Variants of a nanobody against an HTH merR-type domain

The starting design is a 118-residue nanobody modelled against an HTH merR-type domain-containing protein. All structures and outcomes here reflect a computed view of the interface, not laboratory measurement.

Target: MGYTVKKVAEKTKLSPNALRYYEKEGLLPNVGRTKGGIRLYSDEDLEWIGLICCLKNTGMSIKQIRDFVTLSLQGPETLKDRCEMLVEHKREVEEHIEEMNRYLEKVTCKISYFTQQYEDYLTQNAEEPKDDCVKE

Starting design: QVQLVESGGGLVQPGGSLRLSCAASGFTIDDLYIIWVRQAPGKGPEWIAYIATGRPGPRDDSTKGRFTISRDNAKNTLYLQMTSLKPEDTALYYCARVRMFSNSIQYRGPGTQVTVSS

Here is the predicted structure of the unmutated complex.
Amino acid sequence: MGYTVKKVAEKTKLSPNALRYYEKEGLLPNVGRTKGGIRLYSDEDLEWIGLICCLKNTGMSIKQIRDFVTLSLQGPETLKDRCEMLVEHKREVEEHIEEMNRYLEKVTCKISYFTQQYEDYLTQNAEEPKDDCVKE
Amino acid sequence: QVQLVESGGGLVQPGGSLRLSCAASGFTIDDLYIIWVRQAPGKGPEWIAYIATGRPGPRDDSTKGRFTISRDNAKNTLYLQMTSLKPEDTALYYCARVRMFSNSIQYRGPGTQVTVSS
């Protein structure tokens, strides 16, 4: 049983053009066809497309993903090389997460700052009659 | 029913040539990832060539460019053209459909024996 490009696009939230582009770039080397030449994707293709999306969204370039696919086509002797690629990618993602955490801390600080400014703005119209602190 | 059936093996002298065939039935081989594997007695399987959408190519370290994979979609058949055969090419040759990432064999044919000997 297979899925049309339209159905795969719906399931993966990729456009049909993106799927064809991925195939042209060598990222989808196992897509079947009907006798009339219409693409049919398997469940296994959907799993692979999910991994492609994960790798791309975590910063792997199209070229790096193609290299991974090329290694996969060569069989189990390349398993160590594929693992090393993913280990290095994981390290890069961890560094990016740390950087994003530093940015998040800055945004959090600015939220506190502007919240206080807004509260100060609102209380400037306070109707309190007198400041009985010293005058003190 | 899904089947892969190899043929074209036999006894050949060193330096000779053979063309192996892998006929598919029950599915269409167009653009699918399919491999040729050989297994010599007492040795593990060796992946020697593959064909896939946009990425045809032999895995040619051990064969040094002597083997060429091709397919004929009209006949639903995959071929392995072997030239300059050597005694170390003696093995059972089979084609297989595999999962791309795990490289696990989904199904294969029974194989065809190639024996290179004077």

Residues are numbered sequentially along each chain, without an antibody scheme. The binder's CDR1 lies along target residues N30 to R33, while CDR2 spans the target's loop residue P29 and helical L73. CDR3 reaches target W48, S72 and R82, and the binder's framework W47 rests against target G75 and P76. Mutations are always in the binder, and each variant is compared with the parent, the best design so far.

Variant 1. N103D+Q106L changes an asparagine that hydrogen-bonds to target R82 and the S72 backbone, and a glutamine with no lasting contact. The pair is likely a large setback. The complex cannot be modelled reliably, and the parent stays. Aspartate may fit poorly because it cannot donate a hydrogen bond to a backbone carbonyl.

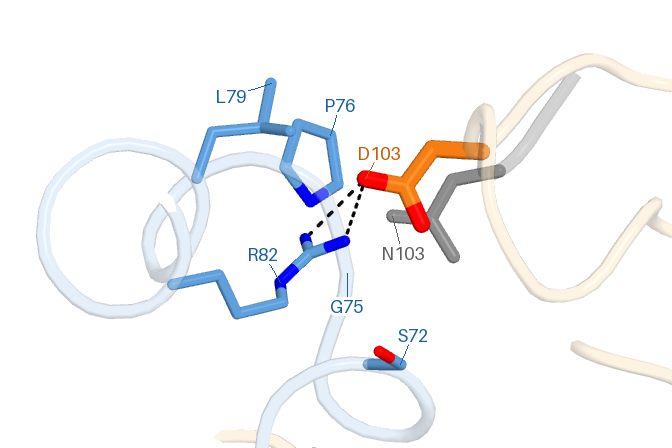
N103D beside target S72, G75, P76 and R82, with the old side chain gray, the new one orange and target residues blue. Only one of the repeated predictions is pictured each time, with dashes for its possible hydrogen bonds; the text follows the consensus of the predictions, so the two can differ.

Variant 2. Y50D+F101W replaces rings that lie against target L73 and against target W48, F68 and S72, respectively. Under this variant, interaction is predicted to be disfavoured. No dependable placement emerges. A charge beside leucine could be costly, though the larger tryptophan may also contribute.

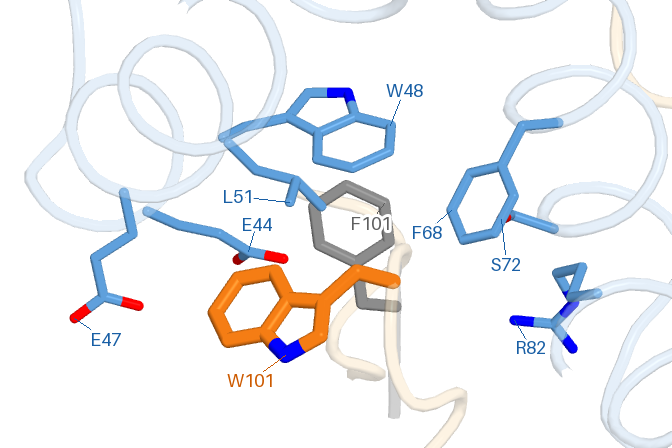
F101W among target W48, L51, F68, S72 and R82.

Variant 3. D30A+R99Y alters an aspartate that grazes target V31 to R33 and an arginine that brushes target E44. Predicted binding afterwards is about the same, so the parent stays. Binder Y99 and F101 now meet target E44, but F101 loses target F68 and its backbone hydrogen bond to R82. The gains and losses may cancel.

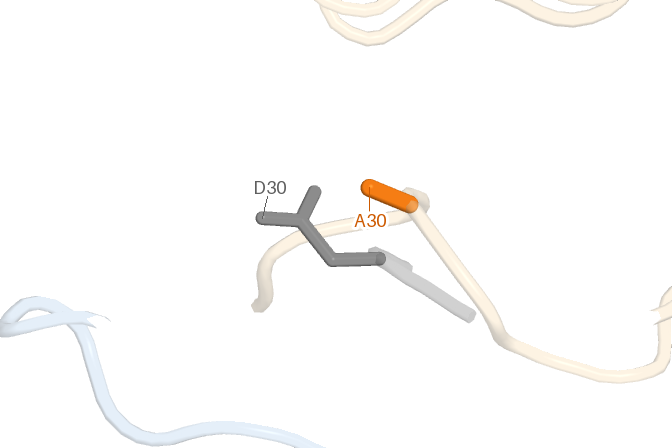
D30A, with no target residue near enough to draw.

Variant 4. Y50F+R99H removes the hydroxyl from the ring against target L73 and replaces the arginine near target E44. Carrying both, the binder is expected to attach far less firmly. Its position becomes uncertain, so the contacts do not explain the loss.

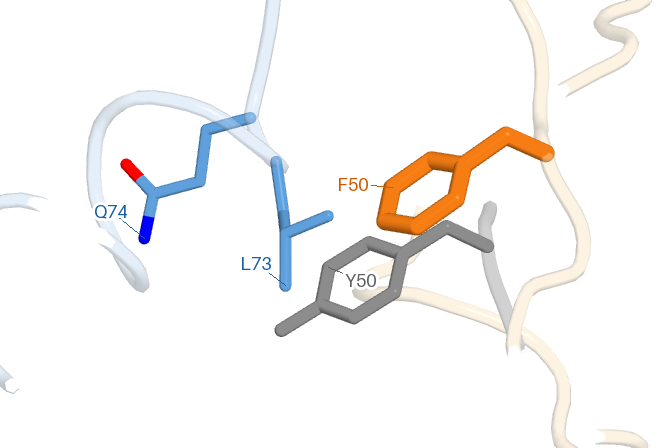
Y50F beside target L73 and Q74.

Variant 5. Here M100K+F101M is examined, replacing the methionine against target P29 and L73 and the ring against target W48. Predicted binding is diminished. No reliable complex is obtained, but lysine plausibly pays a penalty for bringing charge between nonpolar side chains.

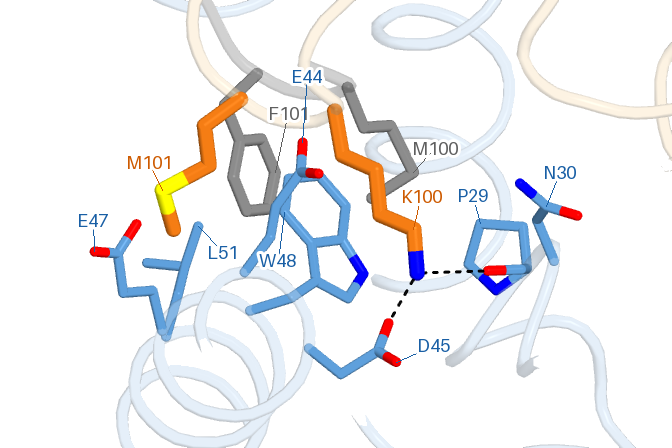
M100K+F101M near target P29, E44, E47, W48 and L51.

Variant 6. R59S+R99H replaces one arginine that forms a salt bridge with target E77 and bonds to the Q74 backbone, and another that skims target E44. This is likely a large setback, with no settled binding geometry. Losing the salt bridge may matter, although R99H, shared with variant 4, is also suspect.

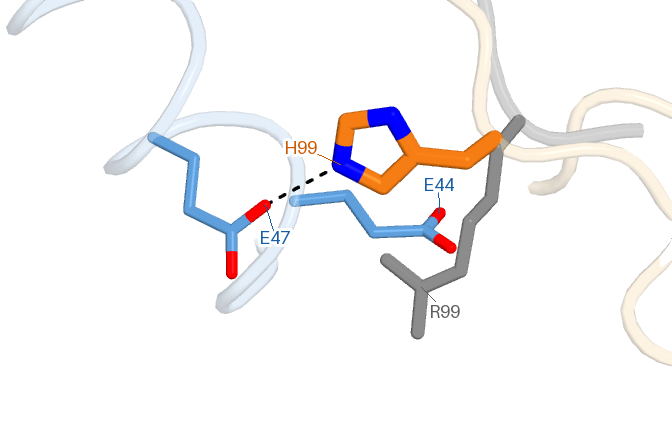
R99H near target E44 and E47.

Variant 7. A52Q+T53M enlarges two residues resting on target P29, of which the threonine also hydrogen-bonds to that proline's backbone. Interaction is predicted to be strongly disfavoured. The binder cannot be placed with confidence. Longer side chains probably crowd this close approach, and methionine lacks the hydrogen-bonding hydroxyl.

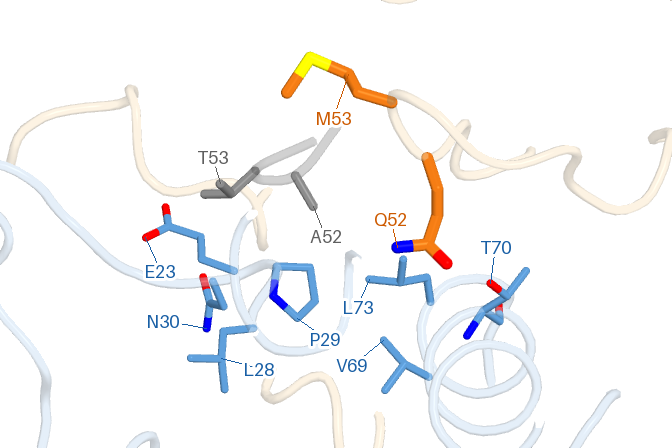
A52Q+T53M laid onto the parent's pose, near target E23, P29, N30 and L73.

Variant 8. D30Q+M100L changes the aspartate at the fringe of target V31 to R33 and the methionine against target P29 and L73. Computed binding is stronger, and this variant becomes the parent. Binder Q30 rests against target R33. L100 keeps the methionine's partners and adds target S72 and a backbone hydrogen bond to E44, while binder F101 loses target F68. Branched leucine may fit this nonpolar patch more snugly, but either mutation could supply the gain.

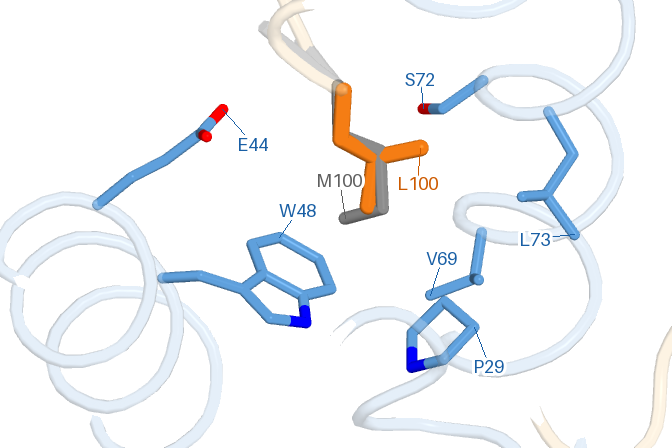
M100L among target P29, E44, W48, S72 and L73.

Variant 9. L32I+F101W alters the leucine against target G32 and the phenylalanine against target W48. With these mutations, the binder is expected to attach less firmly. W101 adds target L51 and F68, but I32 only grazes target N30, and binder Q30 loses target R33. Loosening CDR1 may outweigh the extra aromatic contact.

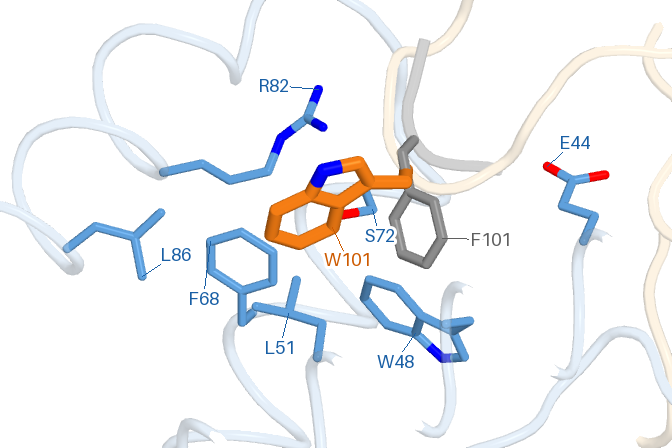
F101W among target W48, L51, F68 and R82.

Variant 10. Y33Q+L100V replaces a tyrosine hydrogen-bonded to target N30 and L73, and the leucine touching target P29, S72 and L73. Modelled binding is diminished by the pair. No trustworthy placement results. Both mutations reduce nonpolar surface, which may leave target L73 poorly covered.

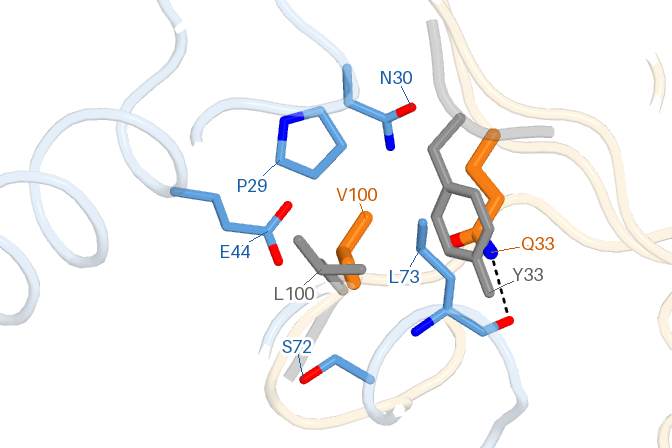
Y33Q+L100V near target P29, N30, S72 and L73.

Variant 11. L32F+R55I changes the leucine against target G32 and an arginine that has no persistent contact in this parent. The combination is likely a large setback. The modelled complex is too uncertain to show why, though a ring at binder position 32 could distort CDR1.

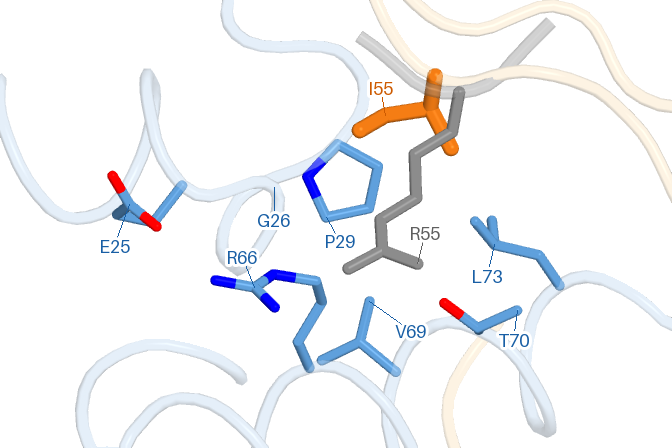
R55I near target G26, R66, T70 and L73.

Variant 12. L32Y+Y33F replaces the same leucine and removes the hydroxyl that bonds to the backbone of target L73. Under this variant, interaction is expected to be disfavoured. F33 still touches target L73 but loses the hydrogen bonds to it and to N30. The salt bridge from binder D31 to target R33 also goes, as does the bond between the backbones of binder T53 and target P29. The pair seems to disturb a wider polar network.

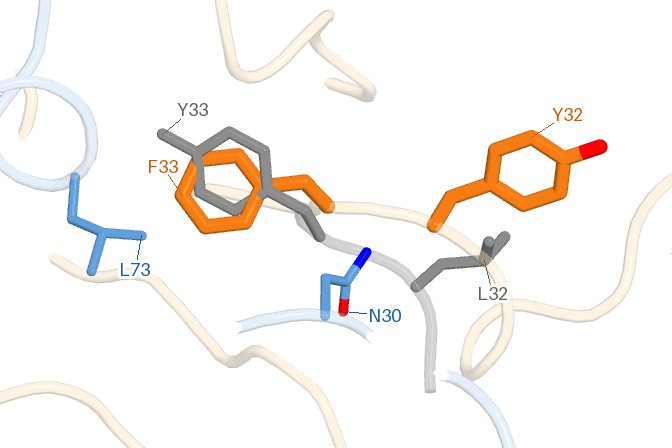
L32Y+Y33F beside target N30 and L73, with the parent laid onto the new pose.

Variant 13. P58I+F101M changes a proline with no regular target partner and the phenylalanine that touches target W48 and bonds through its backbone to R82. Predicted binding is far stronger, making this the new parent. M101 lies against target E47, W48 and L51, while I58 makes no lasting contact. Flexible methionine may follow this helix better than a ring does, a benefit perhaps masked by M100K in variant 5. Removing the proline could also help by relaxing CDR2.

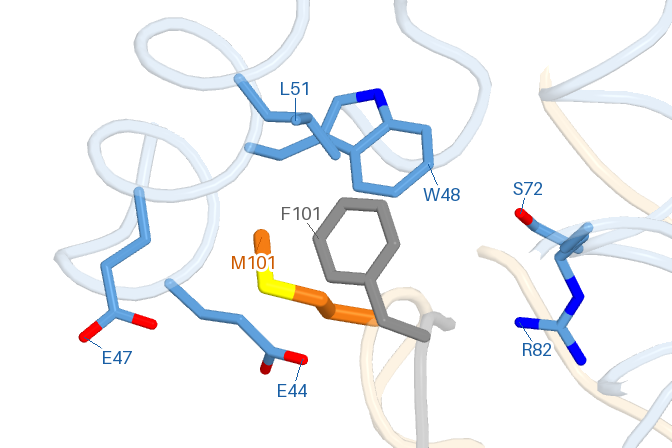
F101M beside target E47, W48 and L51.

Variant 14. D31G+I34M changes an aspartate that pairs with target R33 but sits near the like charge of target E23, and an isoleucine without stable target contact. Carrying both, the binder is predicted to attach more firmly, and it becomes the parent. G31 only skims target P29 to V31, while binder Q30 gains a backbone-to-backbone hydrogen bond with target R33. Relieved repulsion and a more pliable backbone may repay the lost salt bridge, though I34M could act indirectly.

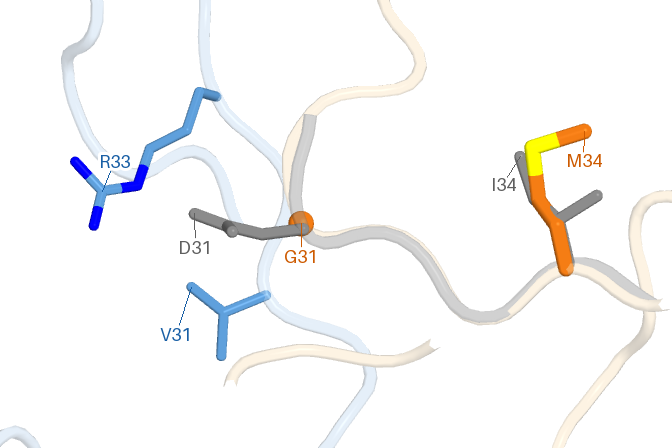
D31G+I34M near target V31 and R33.

Variant 15. Here G31S+N103T is examined, altering the glycine that skims target P29 to V31 and the asparagine bonded to target S72 and R82. Predicted binding is greatly diminished, and the parent stays. T103 keeps only target G75, and S31 remains marginal. Binder Q30 and T53 each lose a hydrogen bond, and L100 loses target L73. Threonine probably lacks asparagine's reach, while serine may unsettle CDR1.

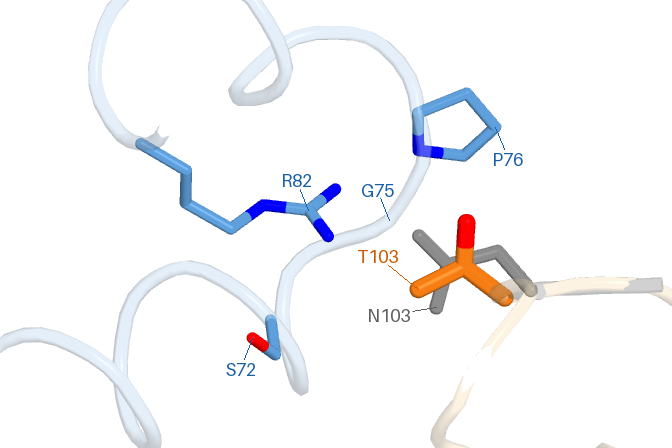
N103T beside target S72, G75, P76 and R82.

The best design is variant 14, which carries D30Q+D31G+I34M+P58I+M100L+F101M and is predicted to bind far more strongly than the start.

Final design: QVQLVESGGGLVQPGGSLRLSCAASGFTIQGLYMIWVRQAPGKGPEWIAYIATGRPGIRDDSTKGRFTISRDNAKNTLYLQMTSLKPEDTALYYCARVRLMSNSIQYRGPGTQVTVSS

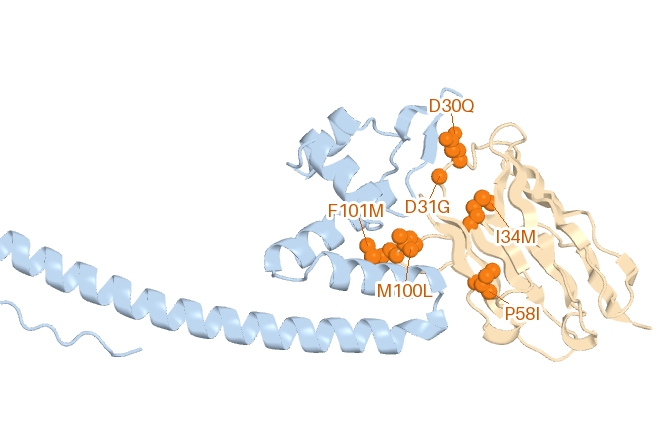
The whole final complex, with the target pale blue, the binder pale orange and side chains that differ from the start as orange spheres.

Because all mutations come in pairs, preferences at single positions are inferences. In CDR3, the predictions favour leucine at 100 against target P29, W48 and L73, flexible methionine at 101 along target E47, W48 and L51, and asparagine at 103 bridging target S72 and R82. In CDR1, they favour neutral Q30 and small G31 near the target's R33 strand, leucine at 32, and tyrosine at 33 with its hydroxyl on the backbone of target L73. They also favour keeping the binder's compact A52 and T53 against target P29, and its Y50 against target L73. Binder W47 covers target Q74 to P76 but is never varied.

The predictions argue against charge at binder positions 50, 100 and 103, bulk at 52 and 53, rings at 32, histidine at 99 and tryptophan at 101. Overall, they favour closely fitted nonpolar side chains surrounded by hydrogen bonds to the target's backbone.